Client: The target is a TubC N-terminal docking domain-containing protein from Alphaproteobacteria.

Target sequence: MSVIDRIRAHGGEVIRDGHRFRLRRGRLSDDAVAWIAAHKREVMREVWPDFDDWEERAAIREFDGGQEREEAEREAYREVMERAPCF

Starting nanobody sequence: QVQLVESGGGLVQPGGSLRLSCAASGFDPGRYSIYLMGWFRQAPGQGLEAVAAILAETGSTYYADSVKGRFTISRDNSKNTLYLQMNSLRAEDTAVYYCAAFLRDRRDGDFLNFYWGQGTLVTVSS

The two are predicted to dock like this:
Amino acid sequence: MSVIDRIRAHGGEVIRDGHRFRLRRGRLSDDAVAWIAAHKREVMREVWPDFDDWEERAAIREFDGGQEREEAEREAYREVMERAPCF
Amino acid sequence: QVQLVESGGGLVQPGGSLRLSCAASGFDPGRYSIYLMGWFRQAPGQGLEAVAAILAETGSTYYADSVKGRFTISRDNSKNTLYLQMNSLRAEDTAVYYCAAFLRDRRDGDFLNFYWGQGTLVTVSS
């Protein structure tokens, strides 16, 4: 069962918000919310297929390119979202 | 603009201690409230690991098994500041430590917005 399926089964929902997400808590327990935070990457991968590509680009900009993290993340997001869609 | 700013990282010898702080700001407290805050860490080339979390309403805490008995999470409600007291540090605790928070939207209290800070590096080395 995917992490999103598990969240939905307990009345929750995940909505992508740029390179982050929002959580509709619904019937999720406090422990479930803490668990979701610990599985951020799995959540992001399910709501945004380009998440791993974005994360890699942001890491290259920050660690190889010396950008501050928030700038690296914004620039990586622009790069990913400005790519021509594949039809 | 929501900000989570970590501080207190540094270089420490094995067996030593550090206290991390995280200040949350940049949100309208009439619109948003802190629901949960926590600490997460990532060593180079490794996955993100949850370290500790605290629920704002109940004060309930969570700790990873790897840090139980050594780390203590606490929160100053009046200042929206989260702390992590790290004792008996080991080489495997070396990582970038991130503060994170779910903020509850008071106008639609079913939604939680998730934010991370920039991280603070903790290096445990002889």
């Amino acid at each position: 069962m995917s992490v999103i399926d598990r969240i939905r089964a307990h009345g929750g929902e995940v909505i992508r918000d740029g390179h982050r997400f929002r959580l509709r808590r619904g019937r999720l327990s406090d422990d479930a919310v803490a668990w979701i935070a610990a599985h951020k990457r799995e959540v992001m991968r399910e709501v945004w297929p380009d998440f791993d590509d974005w994360e890699e680009r942001a890491a290259i900009r920050e660690f190889d390119g010396g950008q501050e993290r928030e700038e690296a993340e914004r620039e990586a997001y622009r790069e990913v979202m400005e790519r021509a869609p594949c039809f | 603009q929501v900000q989570l700013v970590e501080s207190g990282g540094g270089l420490v010898q094995p067996g030593g201690s550090l206290r991390l702080s995280c200040a949350a700001s940049g949100f309208d407290p009439g619109r948003y409230s802190i629901y949960l805050m926590g600490w997460f860490r990532q060593a180079p080339g490794q996955g993100l690991e949850a370290v500790a979390a605290i629920l704002a309403e109940t004060g309930s805490t969570y700790y990873a098994d790897s840090v139980k008995g050594r780390f203590t999470i606490s929160r100053d409600n009046s200042k929206n500041t989260l702390y992590l007291q790290m004792n008996s540090l080991r080489a495997e605790d070396t990582a970038v430590y991130y503060c994170a928070a779910f903020l509850r939207d008071r106008r639609d209290g079913d939604f939680l917005n998730f934010y991370w800070g920039q991280g603070t590096l903790v290096t445990v080395s002889s």

Consultant: All the structures and binding effects I describe are computed predictions, not laboratory measurements.

Client: Numbering sequentially along each chain, does the binder change p.Phe111Tyr reduce binding to the target?

Consultant: No, predicted binding holds. In the binder's CDR3 loop, either ring rests against target Ile15, Arg22 and Arg24, so the added hydroxyl seems to offer little. Binder Tyr62 also picks up contact with target Asp31. The starting design remains the template, the best design so far, on which each variant is built.

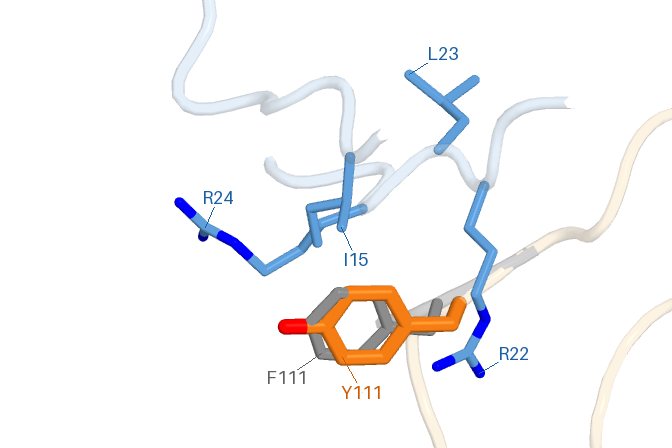
The p.Phe111Tyr change, with the old side chain gray, the new one orange, and target Ile15, Arg22, Leu23 and Arg24 blue. The close-ups each come from a single predicted structure, whose polar contacts are dashed; the discussion ignores those that don't recur across predictions.

Client: Up, down or flat: how does p.Asp110Gly affect binding?

Consultant: Flat, by prediction. Asp110 in CDR3 lies against target Arg24 and hydrogen-bonds to the backbones of target Arg25 and Gly26. Glycine keeps only the backbone-to-backbone bond with Arg25, which suggests that the acidic side chain is dispensable. The template stays.

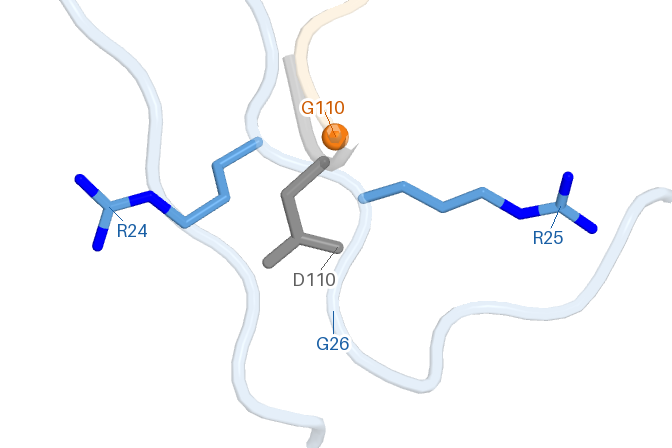
The p.Asp110Gly change beside target Arg24, Arg25 and Gly26.

Client: Is p.Asp110Trp neutral as far as binding goes?

Consultant: No, it's predicted to be highly detrimental. The variant has no reliable bound arrangement, so its contacts can't be read. Since glycine is tolerated, the likely trouble is fitting a bulky ring where the binder's backbone meets target Arg25. Asp110 stays.

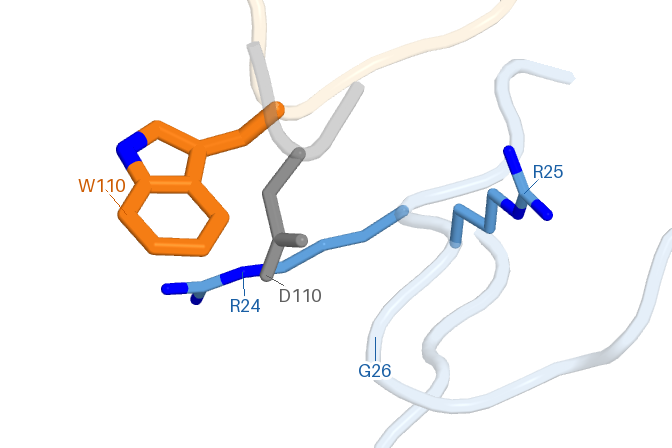
The p.Asp110Trp change with target Arg24, Arg25 and Gly26.

Client: Does p.Leu112Val reduce binding?

Consultant: Yes, it reduces predicted binding. Leu112 in CDR3 makes a backbone hydrogen bond with target Leu23 and nestles against that residue, Arg25 and Val33. Valine keeps the bond but loses the packing, probably because it is a carbon shorter. Binder Phe111 and Phe114 take over from Phe102 in touching target Leu23, and Phe114 leaves target Lys40. The template keeps leucine.

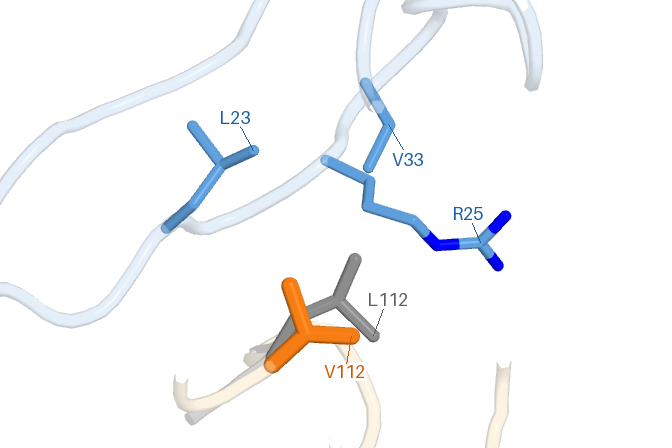
The p.Leu112Val change among target Leu23, Arg25 and Val33.

Client: Up, down or flat for p.Leu112Asp?

Consultant: Sharply down in the prediction, and no dependable complex emerges. Aspartate would put a charge where leucine meets the hydrophobic side chains of target Leu23 and Val33. Together with valine, this suggests that the position needs both reach and nonpolar character. The change is dropped.

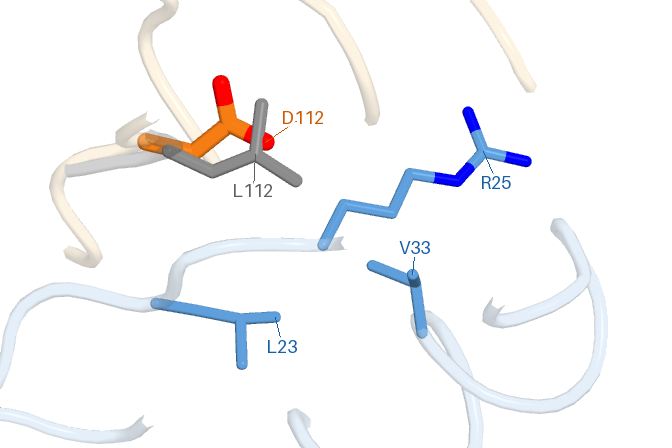
The p.Leu112Asp change with target Leu23, Arg25 and Val33.

Client: Is p.Asp110Lys a neutral change?

Consultant: No, predicted binding is far worse, so the template stands. The binder can't be placed on the target with any certainty. A long, positive side chain replaces the short acid beside target Arg24 and Arg25, so charge repulsion may add to the crowding inferred for tryptophan.

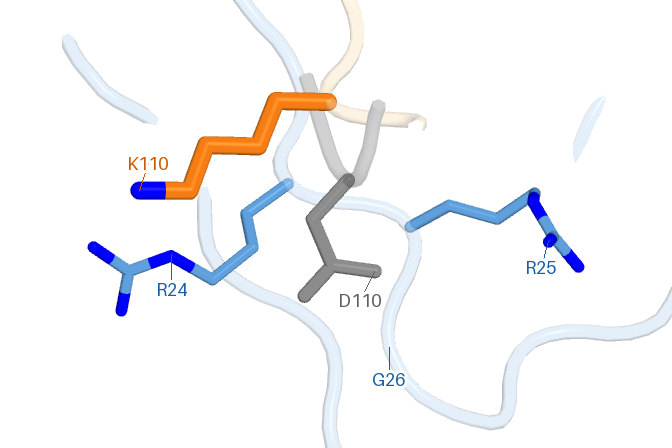
The p.Asp110Lys variant laid onto the template's pose, near target Arg24, Arg25 and Gly26.

Client: Does p.Asn113Trp weaken binding?

Consultant: Yes, modelled binding weakens. Asn113 in CDR3 both touches and hydrogen-bonds to target Arg22. Tryptophan still touches it and reaches target Asp17, but the hydrogen bond goes, as does the salt bridge from binder Asp105 to that arginine. Extra surface apparently can't repay those polar losses, and Asn113 is retained.

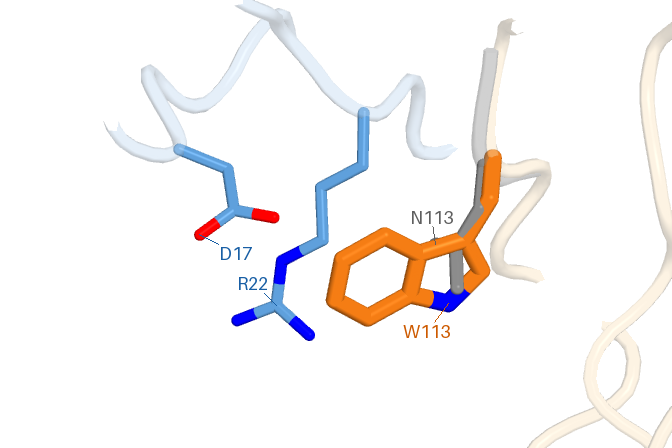
The p.Asn113Trp change beside target Asp17 and Arg22.

Client: Does p.Asp110Arg send binding up, down or leave it flat?

Consultant: Down, by a large predicted margin. There is no trustworthy complex to compare with aspartate's contacts along target Arg24 to Gly26. Arginine, lysine and tryptophan are all large while glycine is tiny, so size is the simplest shared explanation, with positive charge a possible further burden. The template is unchanged.

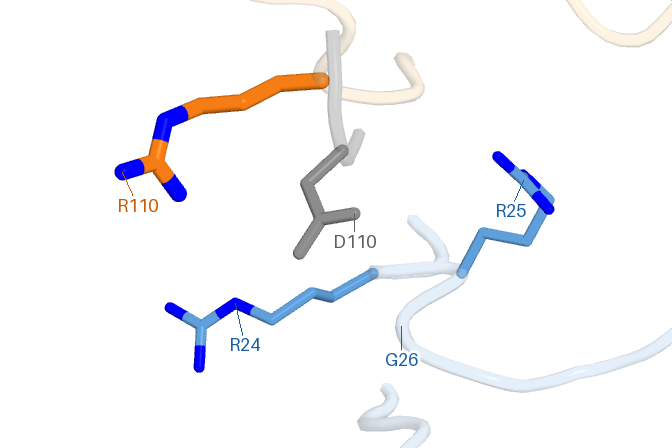
The p.Asp110Arg variant overlaid on the template's pose, with target Arg24, Arg25 and Gly26.

Client: Is p.Phe111Trp neutral for binding?

Consultant: No, it's predicted to be beneficial. Tryptophan keeps phenylalanine's contacts with target Ile15, Arg22 and Arg24 and adds Glu13 and Leu23. Its double ring plausibly covers more of these target strands, where arginines offer long stems and flat ends for an aromatic group to lie against. This variant becomes the template.

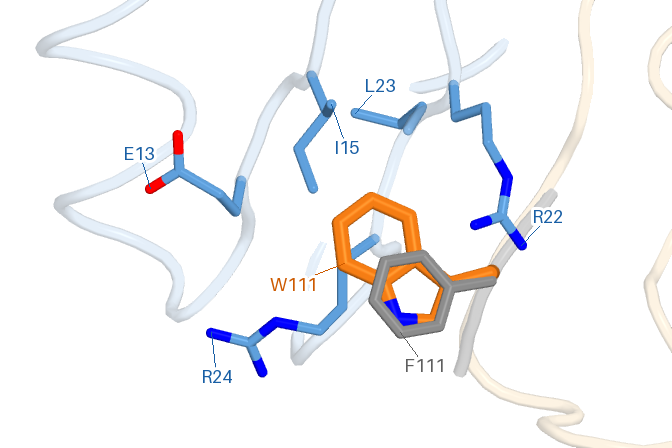
The p.Phe111Trp change with target Glu13, Ile15, Arg22, Leu23 and Arg24.

Client: Does p.Asn113Gly reduce binding?

Consultant: Yes, computed binding falls. Glycine only grazes target Phe21 and Arg22, and that arginine loses both asparagine's hydrogen bond and its salt bridge with binder Asp105. Binder Tyr62 gains packing and a hydrogen bond with target Asp31, evidently too little to compensate. Both replacements suggest that Asn113 helps organize the polar contacts around target Arg22, and it stays.

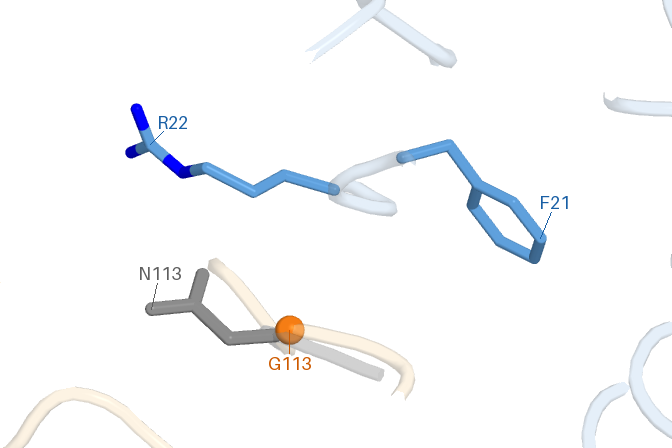
The p.Asn113Gly change near target Phe21 and Arg22.

Client: Up, down or flat: what does p.Phe102Ile do?

Consultant: Up, according to the prediction. Phe102 in CDR3 contacts target Phe21, Leu23, Val33 and Ala37, whereas isoleucine reaches only Val33. However, binder Phe114 now settles against target Leu23, Val33 and Ile36, giving up contact with target Lys40 and a backbone hydrogen bond with target Phe21. The smaller residue may let its neighbour fit the hydrophobic patch better. Ile102 joins Trp111 in the template.

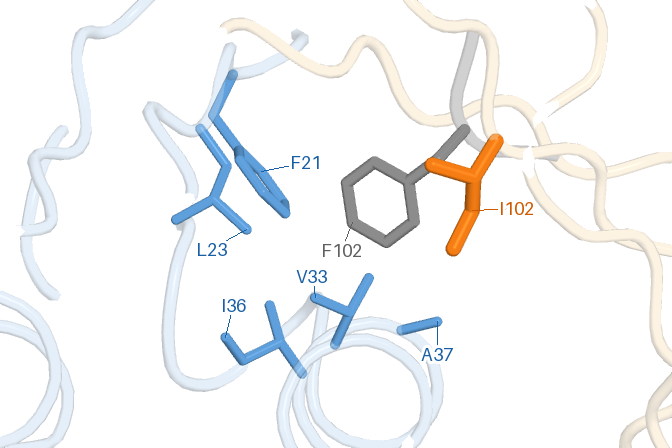
The p.Phe102Ile change with target Phe21, Leu23, Val33, Ile36 and Ala37.

Client: Is p.Trp111Ser a neutral change?

Consultant: No, it's expected to harm binding. Tryptophan's broad coverage shrinks to a faint brush with target Arg22 and Leu23. Binder Asp110 also loses its contact with target Arg24 and its backbone bond with target Arg25. Binder Asp108 replaces Asp105 in the salt bridge to target Arg22, and binder Leu112 gains contact with target Leu23. A large ring here may steady this whole stretch of loop, and the template keeps Trp111.

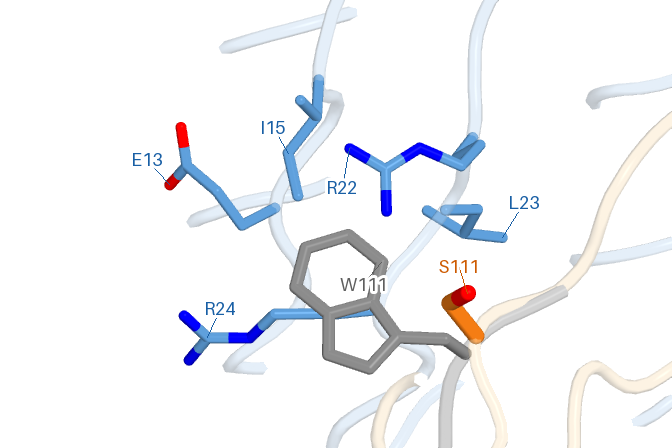
The p.Trp111Ser change beside target Glu13, Ile15, Arg22, Leu23 and Arg24.

Client: Does p.Tyr35Asn lower binding?

Consultant: Yes, it lowers predicted binding. Tyr35 in CDR1 leans on target Arg25 and Val33 and hydrogen-bonds to target Asp30. Asparagine just skims Arg25, and a backbone hydrogen bond from binder Trp116 to target Arg69 also disappears. Asparagine is polar but seems too short to stand in for tyrosine's ring and hydroxyl, so Tyr35 remains.

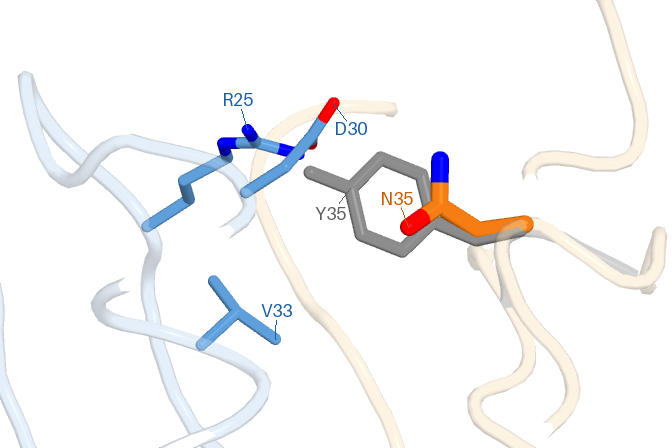
The p.Tyr35Asn change with target Arg25, Asp30 and Val33.

Client: Is binding up, down or flat with p.Leu55Asn?

Consultant: Up, as modelled. Leu55 in CDR2 presses a nonpolar side chain against the charged target Asp30. Asparagine offers it a hydrogen bond, probably a better chemical match at similar size. Binder Leu36 also gains contact with target Asp30 and Val33, and framework Phe40 with target Ala34. Asn55 is carried into the template.

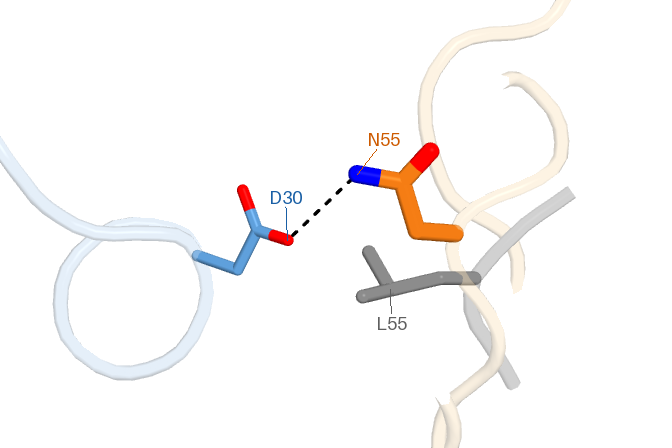
The p.Leu55Asn change next to target Asp30.

Client: Is p.Asn55His neutral as far as binding goes?

Consultant: No, it's detrimental in the prediction. Histidine touches target Asp30 without asparagine's hydrogen bond, and binder Tyr35 loses contact with target Val33. Histidine can donate hydrogen bonds, but its ring may not align here. As with leucine, contact alone appears to be worth less, and Asn55 stays.

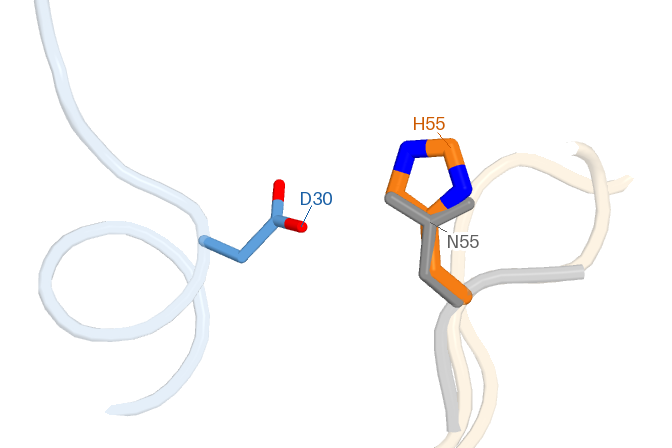
The p.Asn55His change beside target Asp30.

Client: Does p.Ala56Val reduce binding?

Consultant: No, binding is expected to hold. Neither side chain at this CDR2 position makes lasting contact with the target, which probably explains why a little more bulk goes unnoticed. The template keeps alanine.

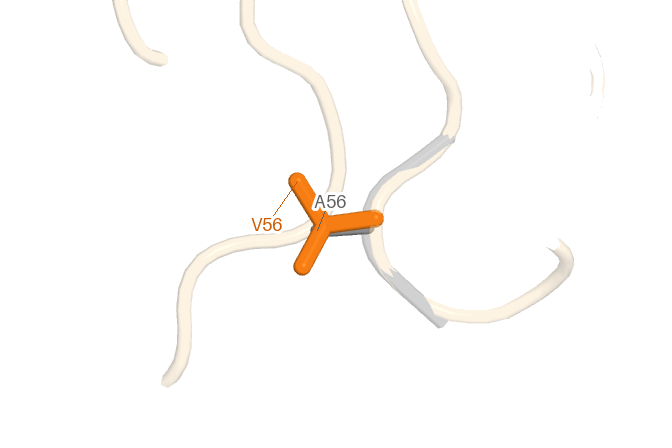
The p.Ala56Val change, with no target residue near enough to draw.

Client: Up, down or flat for p.Tyr62Lys?

Consultant: Flat, as computed. Tyr62 in CDR2 hardly reaches target Asp31, while lysine lies against it and forms a salt bridge. The contacts don't explain the lack of gain, though exposed charge pairs often earn little in competition with water. The change isn't kept.

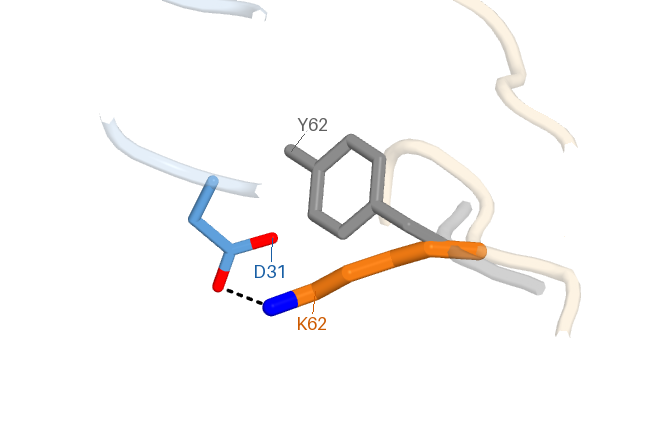
The p.Tyr62Lys change near target Asp31.

Client: Which design is best overall?

Consultant: The template carrying p.Leu55Asn, p.Phe102Ile and p.Phe111Trp. It is predicted to bind far better than the starting design, and its interface is modelled with confidence.

Its sequence is: QVQLVESGGGLVQPGGSLRLSCAASGFDPGRYSIYLMGWFRQAPGQGLEAVAAINAETGSTYYADSVKGRFTISRDNSKNTLYLQMNSLRAEDTAVYYCAAILRDRRDGDWLNFYWGQGTLVTVSS

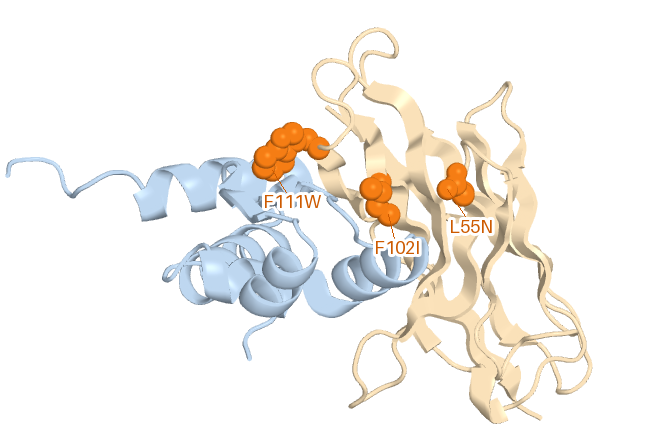
The whole final complex, with the target pale blue, the binder pale orange, and binder Asn55, Ile102 and Trp111 as orange spheres.

Client: What does this target want from a binder?

Consultant: The predictions favor a CDR3 that runs along the target's strand, with binder positions 110 and 112 bonding backbone to backbone with target Arg25 and Leu23. Position 110 should be small, either aspartate or glycine. Position 111 suits an aromatic ring, with tryptophan the best of those tried, and 112 suits leucine's nonpolar reach. Binder Asn113 and Asp105 supply polar partners for target Arg22.

Against the target's helix, they favor isoleucine over phenylalanine at binder position 102, apparently leaving room for binder Phe114 to meet target Leu23, Val33 and Ile36. Target Asp30 is best served by hydrogen bonds, here from binder Tyr35 and Asn55.

On the binder, the predictions argue against large or positive residues at 110, a shorter or charged one at 112, removing the ring at 35 or 111, and trading the hydrogen bonds at 55 or 113 for packing alone.